Researcher: What surface does this nanobody cover on its target, a putative ABC transporter ATP-binding protein from Staphylococcus?

Target sequence: MNVAVNAKNVSLKLNNKYIVSNISFEIPKGSITLIKGDNGIGKSVTLKLIAQLIRPTKGKIQTNGRIAYAPDKFPNNLKIKVHTFLETIQNLNNNYDHNWKYYSKSFNLSSFEKDKLNQISKGTLQKINIIQALLSNGEILIFDEPFNGLDKKTESNFISLLKKLSKTKTIILTSHESNIVQSFATHELNLHNGKFKTINTNPKFKAITFLTSKNASISFPQVLAQKIHNQININNNSIKIYIDRNDTNIILNNLIKHNYKILEVKDE

Starting nanobody: QVQLVESGGGLVRTGGSLRLSCAASGSISFGSLIKWYRQAPGLQREWIATIYGPIYEYYASSVEGRFTGSRENEETVYLYLNNLEPEDTAVYYCEVRSYFGQPPYWGQGTQVTVSS

Co-folded model of the target and the binder:
């Protein structure tokens, strides 16, 4: 069997409190695994254990392959230029598909390449955090909340890249927006009950396709924009959005109120 | 083939401080993964720190807040040991591996002894 991660009865105690207690699982090579759970349940700690960056108090965890890791919090006080940082990470790796400039262009970083890491926004730092992991030539890619701070174009590009990479690599990640990740993840580890399962991802979303009288971009009120999991421009005049089924009426009402023509509403 | 030499150990009183060094015969890039371990007599090796360049550093709960990793150049990394207690008495080892997941390199260790 091609197993990337094997955990047996793993526990971690910090400050006299068990953060993770007695979890067991196997993550297959070539999978995309979502670590799921409420905030504070130990998602980041579990990723650090899988990445072999910390050791369990009890049990054994084995990770089979070169590890790349993107932490939840990337340092914002480094006085190193973006290009120098990325070049250094790249030069440690002799076998990579794309150089740092390719990723810089894909993530729209070209204008920041000469800026220092302490001079750029959190969203730009998150792009650099992701790229440093991509440049490490890891067989197992571990991302802690990688979508936080990303613009929607970068998010879509990153999701597409993750799907492509999973053909030859193992991907393990967390996300507050778990519904988006569940649409492409192959497996799930639920930290609440310690259960690992294959996701047969039947669509749980409502997909709404509509015409706009405006350019291809639209603006929703913030409370409604947070309910859109993904947005795809089908052509210059039509947009497809993905939302939770429970939000269907609220979103449709907003679209109709602003005179958008609804073309299609379906489960996807 | 990287050869590692730990140094900076010694005898210190409770509450004292030491700076351990891990020097490599080749370059230690800021992108290298560095781990520190210690081993008291008759006990198994205990992981105490993981440092990955400027990106992240993690410590075992037994030393968090007292021990701090640092890197000043491409050949030497440091571990600052503060507020030492007798329970910190051990041989301290560094482990360096390249970002490619090459086999780790170990040194011979440096002895830290903390007296009451």
């Amino acid at each position: 069997m091609n197993v990337a991660v094997n955990a047996k009865n793993v526990s971690l105690k910090l400050n006299n409190k068990y953060i993770v207690s007695n979890i067991s699982f196997e993550i297959p090579k070539g999978s995309i695994t979502l670590i799921k759970g409420d905030n504070g349940i130990g998602k980041s700690v579990t990723l650090k254990l899988i990445a072999q960056l910390i050791r369990p108090t009890k049990g054994k965890i084995q990770t089979n392959g070169r590890i790349a890791y993107a932490p939840d919090k990337f340092p914002n006080n480094l006085k190193i230029k973006v290009h120098t940082f990325l070049e250094t990470i790249q030069n440690l790796n002799n076998n990579y598909d794309h150089n740092w400039k390719y990723y810089s262009k894909s993530f729209n970083l070209s204008s920041f390449e000469k800026d220092k890491l302490n001079q750029i926004s959190k969203g730009t730092l998150q792009k650099i955090n992701i790229i440093q992991a991509l440049l490490s030539n890891g067989e197992i890619l571990i991302f802690d909340e990688p979508f936080n701070g990303l613009d929607k174009k970068t998010e879509s590009n990153f999701i597409s890249l993750l799907k492509k990479l999973s053909k030859t690599k193992t991907i393990i990640l967390t996300s507050h927006e778990s519904n988006i990740v569940q649409s492409f993840a192959t497996h799930e580890l639920n930290l609440h009950n310690g259960k690992f399962k294959t996701i047969n991802t039947n669509p749980k979303f409502k997909a709404i396709t509509f015409l706009t009288s405006k350019n291809a971009s639209i603006s929703f009120p913030q409370v409604l924009a947070q309910k859109i999991h993904n947005q795809i421009n089908i052509n210059n005049n039509s947009i497809k959005i993905y939302i939770d089924r429970n939000d269907t009426n609220i979103i449709l009402n907003n679209l109709i109120k602003h005179n958008y023509k609804i073309l299609e509403v379906k489960d996807e | 083939q990287v050869q590692l030499v730990e140094s900076g150990g010694g005898l210190v009183r409770t509450g004292g401080s030491l700076r351990l060094s891990c020097a490599a015969s080749g370059s230690i890039s800021f992108g290298s993964l560095i781990k520190w371990y210690r081993q008291a007599p008759g006990l198994q090796r205990e992981w105490i720190a993981t440092i990955y360049g400027p990106i992240y550093e993690y410590y075992a709960s037994s030393v968090e807040g007292r021990f701090t990793g640092s890197r000043e150049n491409e050949e030497t990394v440091y571990l600052y040991l503060n507020n030492l207690e007798p329970e910190d008495t051990a041989v301290y080892y560094c482990e360096v591996r390249s970002y490619f997941g090459q086999p780790p390199y170990w040194g011979q260790g440096t002895q830290v002894t903390v007296s009451s």

Modeller: It covers a largely hydrophobic patch, including target Leu53, Ile54, Phe85 and Leu92, interspersed with polar residues such as Asn93. Numbering is sequential along each chain, with no antibody scheme. The structures and binding effects we discuss are all computed, not measured.

Researcher: Take S32G/T50I. Binder Ser32 grazes target Leu92, while binder Thr50 rests on target Leu53 and hydrogen-bonds to its backbone.

Modeller: The mutant is predicted to bind worse than the starting design, which remains the current lead. No reliable pose emerges. Isoleucine lacks threonine's hydroxyl, a plausible cost, though glycine could also loosen CDR1.

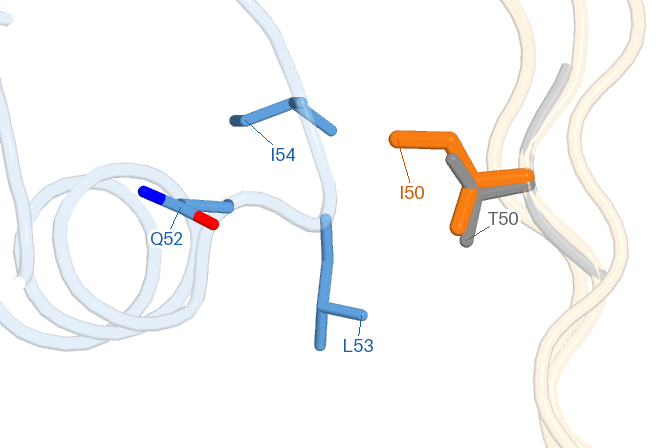
T50I overlaid on the earlier pose, with the old side chain gray, the new one orange, and target Gln52, Leu53 and Ile54 blue. Here and below, any dashes link polar atoms that lie close in one sampled model; only those that persist from model to model count as bonds in the text.

Researcher: What about F100P in CDR3, where the phenylalanine brushes target Arg66?

Modeller: Predicted affinity is lower, and the placement is uncertain. Proline's ring may restrict the loop's backbone unfavorably.

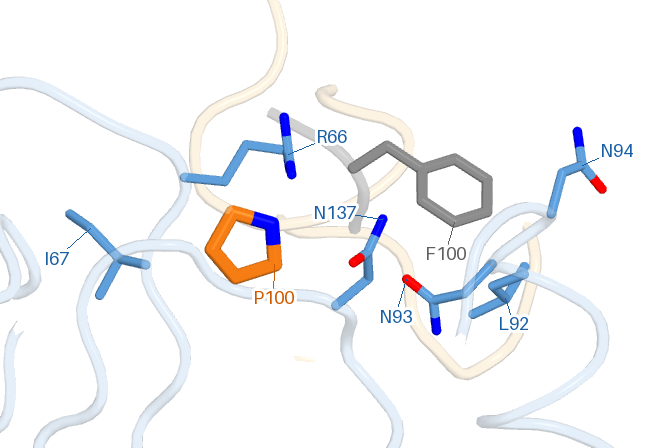
F100P overlaid on the earlier pose, near target Arg66, Ile67 and Asn93.

Researcher: And F30M/Y99G? In CDR1, Phe30 meets target Phe85 and Thr88; in CDR3, Tyr99 lies against target Leu92, Asn93 and Ser136.

Modeller: This mutant is predicted to bind far better and becomes the current lead. Binder Met30 keeps both partners and adds target Ile80, while the glycine only skims target Leu92 and Asn93. Flexible methionine may fit the hydrophobic surface better, or removing tyrosine may free CDR3. Their contributions cannot be separated.

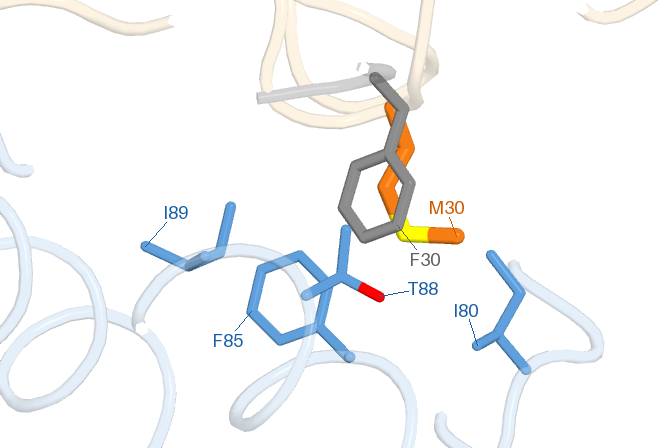
F30M with target Ile80, Phe85, Thr88 and Ile89.

Researcher: How does Y52D/G101K fare? Tyr52 in CDR2 lightly contacts target Ile89 and Gln132, and Gly101 in CDR3 grazes target Arg66 and Asn93.

Modeller: It is expected to be a far weaker binder, with no dependable pose. Either new charge might be costly to bury.

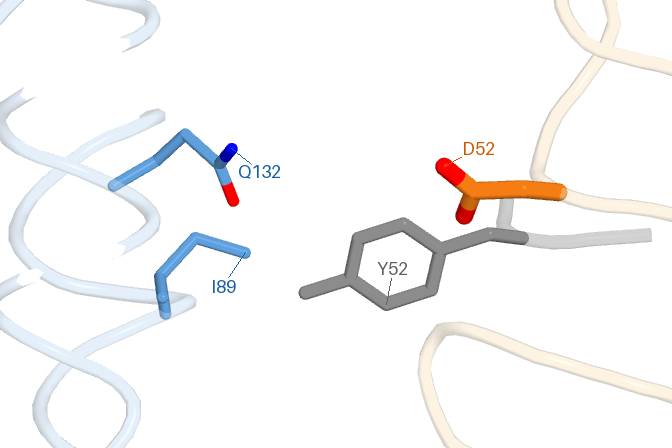
Y52D overlaid on the earlier pose, beside target Ile89 and Gln132.

Researcher: What does P54D do? That CDR2 proline sits against target Leu78.

Modeller: It is predicted to impair binding severely. The complex cannot be modelled confidently, but a carboxylate probably makes a poor neighbor for leucine, and the loop loses proline's rigidity.

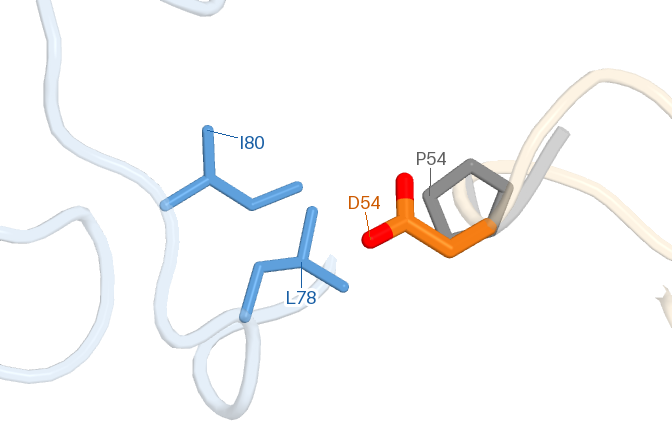
P54D overlaid on the earlier pose, near target Leu78 and Ile80.

Researcher: Consider Y52I/Y58D. Binder Tyr52 has those light contacts, while Tyr58, also in CDR2, covers target Lys48, Leu53 and Ile54 and hydrogen-bonds to target Tyr69.

Modeller: Predicted affinity is far lower, and the new contacts are uncertain. Trading a broad ring for a short acid at binder position 58 likely costs packing, though either mutation could contribute.

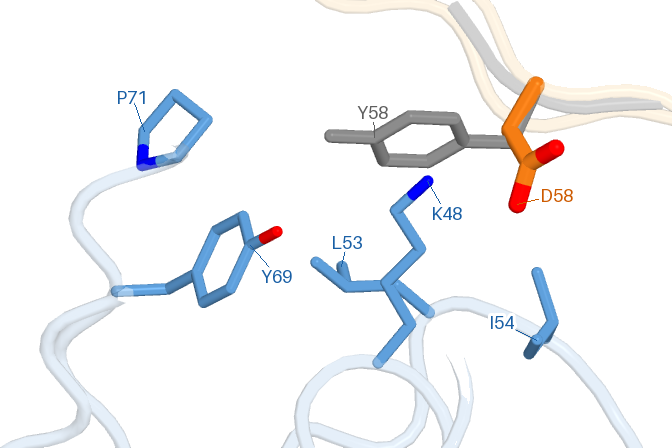
Y58D overlaid on the earlier pose, with target Lys48, Leu53, Ile54 and Tyr69.

Researcher: And T50I/Y52F? These change the threonine bonded to target Leu53 and the tyrosine near target Ile89 and Gln132.

Modeller: The pair is predicted to bind much worse, without a trustworthy pose. Both mutations remove a hydroxyl, so polar interactions may matter here. T50I again has company, leaving its own effect unknown.

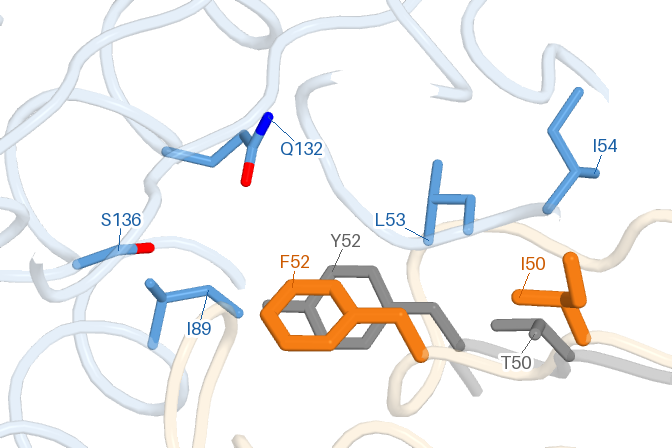
T50I/Y52F with target Leu53, Ile89 and Gln132.

Researcher: What happens with Y52L/G99D? Besides the same tyrosine, it replaces the glycine skimming target Leu92 and Asn93.

Modeller: This is expected to be a much weaker binder, and its orientation is unresolved. Leucine may fail to support CDR2 as tyrosine does, or aspartate may crowd CDR3.

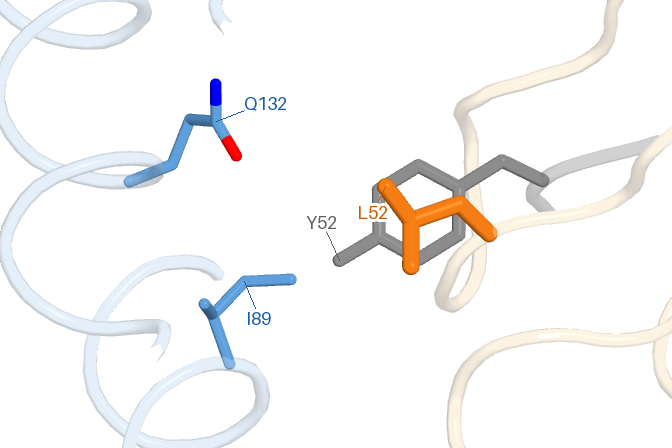
Y52L beside target Ile89 and Gln132.

Researcher: How about F100M? In the current lead, binder Phe100 makes glancing contact with target Leu53, Ile67 and Asn93.

Modeller: Predicted affinity is far higher, so F100M joins the current lead. Binder Met100 nestles against target Ser136, and its backbone hydrogen-bonds to target Asn93. The slimmer, flexible side chain probably lets CDR3 settle into bonding range.

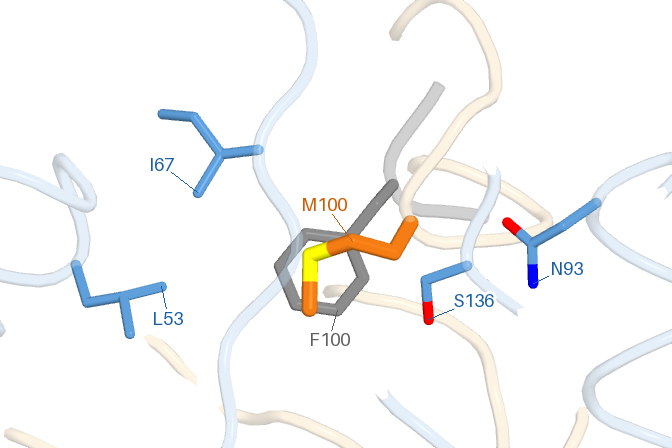
F100M with target Leu53, Ile67, Asn93 and Ser136.

Researcher: Then P54V/G101D? The proline touches target Leu78, and the glycine's backbone now hydrogen-bonds to target Asn93.

Modeller: The mutant is predicted to bind worse. In a shifted pose, valine meets target Phe85 and Ile89, while aspartate finds no stable partner. Binder Ser29 and Ser32 gain hydrogen bonds, but binder Met30 loses target Ile80 and Phe85, and binder Tyr56 leaves target Leu53. The lost packing may outweigh the gains.

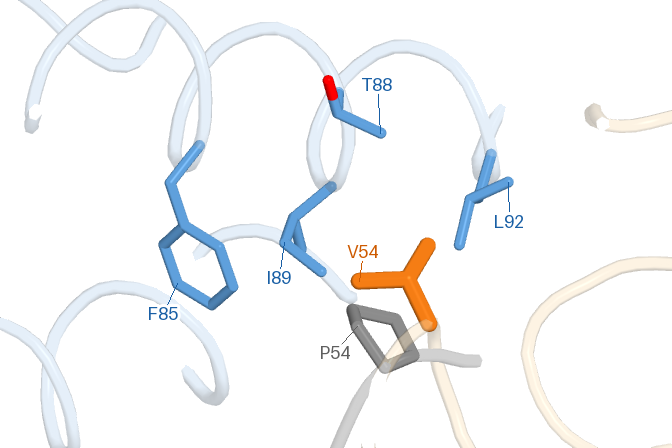
P54V near target Phe85 and Ile89, with the old binder overlaid on the new pose.

Researcher: What of Y58F/G99A? The tyrosine lies across target Lys48, Leu53 and Ile54; the glycine still brushes target Leu92 and Asn93.

Modeller: These small changes are predicted to impair binding greatly. With no credible pose, contacts cannot explain it; either the missing hydroxyl or the added methyl could matter.

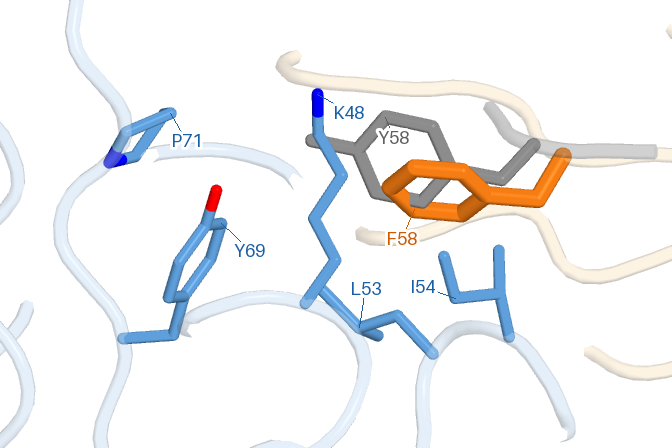
Y58F with target Lys48, Leu53, Ile54 and Tyr69.

Researcher: And G31D/P54D? Gly31 in CDR1 just reaches target Ile89 and Leu92, and the proline rests on target Leu78.

Modeller: Predicted affinity is much lower, with no reliable placement. Both mutations bring acids toward hydrophobic residues, a likely mismatch consistent with P54D alone.

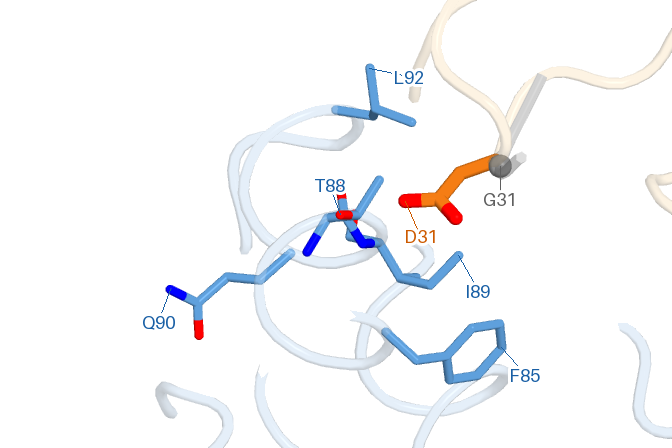
G31D overlaid on the earlier pose, near target Phe85, Ile89 and Leu92.

Researcher: What about Q102R? This CDR3 glutamine hydrogen-bonds to the backbone of target Leu92.

Modeller: It is expected to be a weaker binder. Arginine holds no lasting contact, and the pose moves. Binder Ser29 and Ser32 gain hydrogen bonds, but binder Met30 leaves target Ile80 and Phe85, and binder Pro54 leaves target Leu78. Again, new polar contacts seem not to repay lost packing.

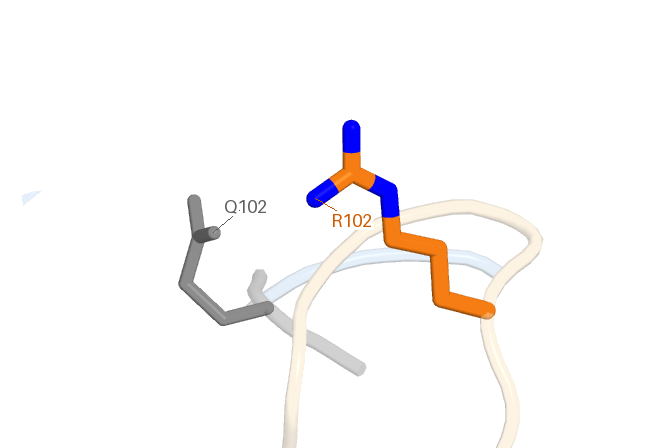
Q102R, with the old binder overlaid on the new pose.

Researcher: How does G53F/S98L compare? Gly53 in CDR2 has no consistent target contact, and Ser98 in CDR3 grazes target Leu92.

Modeller: The pair is predicted to improve binding, and both enter the current lead. Neither residue gains a contact itself, but binder Ile55 picks up packing against target Pro71 and Gln132. The effect may be indirect, through loop shape, and cannot be assigned to either mutation.

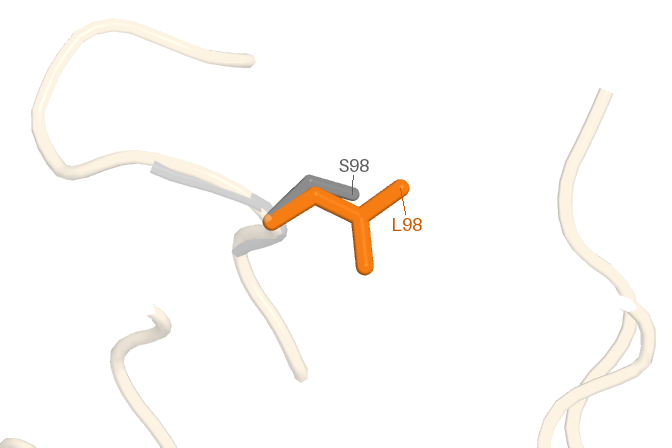
S98L, with no target residue close enough to draw.

Researcher: And Q102R on this background, where the glutamine still bonds to target Leu92's backbone?

Modeller: Predicted affinity is essentially unchanged, so the current lead keeps glutamine. Arginine preserves the hydrogen bond here, suggesting that its effect depends on the surrounding loops.

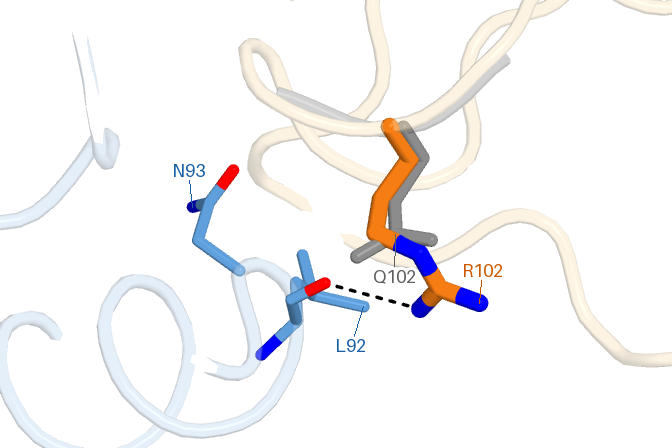
Q102R beside target Leu92 and Asn93.

Researcher: What does P54A/M100F do? The proline contacts target Leu78; the methionine touches target Ser136 and bonds through its backbone to target Asn93.

Modeller: It is predicted to bind worse. Alanine has no steady partner, and binder Phe100 lies against target Leu53, Ile67 and Tyr69. As the pose shifts, binder Phe53 gains target Phe74, Pro75 and Phe85, but binder Met30 loses target Ile80, Phe85 and Thr88, which may be the greater cost.

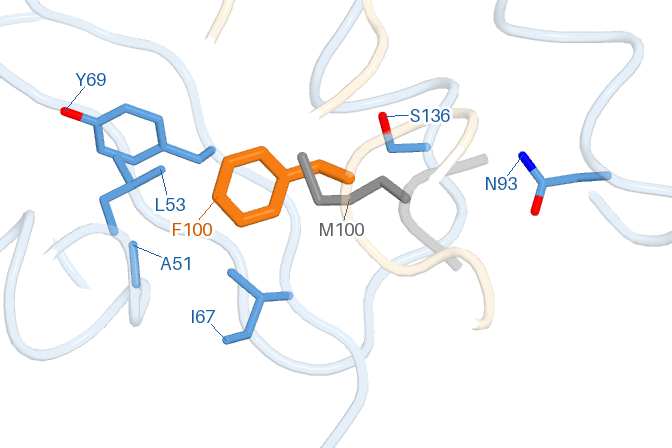
M100F with target Leu53, Ile67, Tyr69, Asn93 and Ser136.

Researcher: Which design comes out best overall?

Modeller: F30M/G53F/S98L/Y99G/F100M, which is predicted to bind far better than the start and has a confidently modelled interface.

Its sequence: QVQLVESGGGLVRTGGSLRLSCAASGSISMGSLIKWYRQAPGLQREWIATIYFPIYEYYASSVEGRFTGSRENEETVYLYLNNLEPEDTAVYYCEVRLGMGQPPYWGQGTQVTVSS

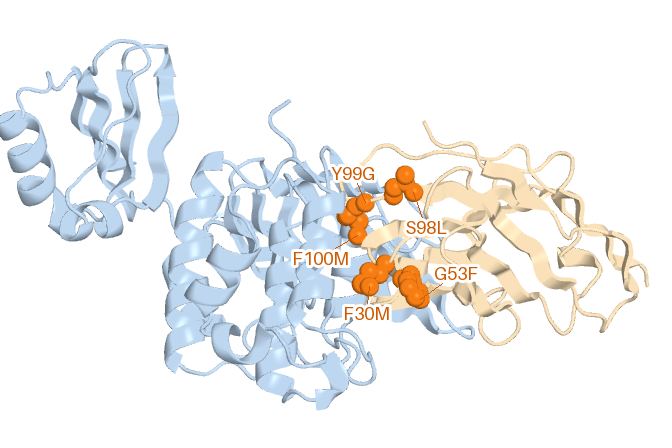
The whole final complex, with the target pale blue, the binder pale orange and the mutated side chains as orange spheres.

Researcher: So what does this target want from a binder?

Modeller: The predictions favor hydrophobic packing secured by backbone hydrogen bonds. On the binder, that means flexible Met30 against target Ile80 and Phe85, compact Pro54 against target Leu78, and aliphatic Ile55 against target Pro71, Phe74 and Phe85. The binder's aromatic Trp47, Tyr56 and Tyr58 cover the region around target Leu53 and Ile54, while its polar Lys35 and Thr50 bond to the backbones of target Gln52 and Leu53.

In CDR3, they favor small Gly99, then Met100 and Gly101 with their backbones bonded to target Asn93, and a donor such as Gln102 for target Leu92's backbone. Keeping binder Tyr52 looks prudent, although no mutant isolates it. They disfavor acids facing the hydrophobic patch, proline at binder position 100, and contacts gained by pulling binder Met30 from its partners.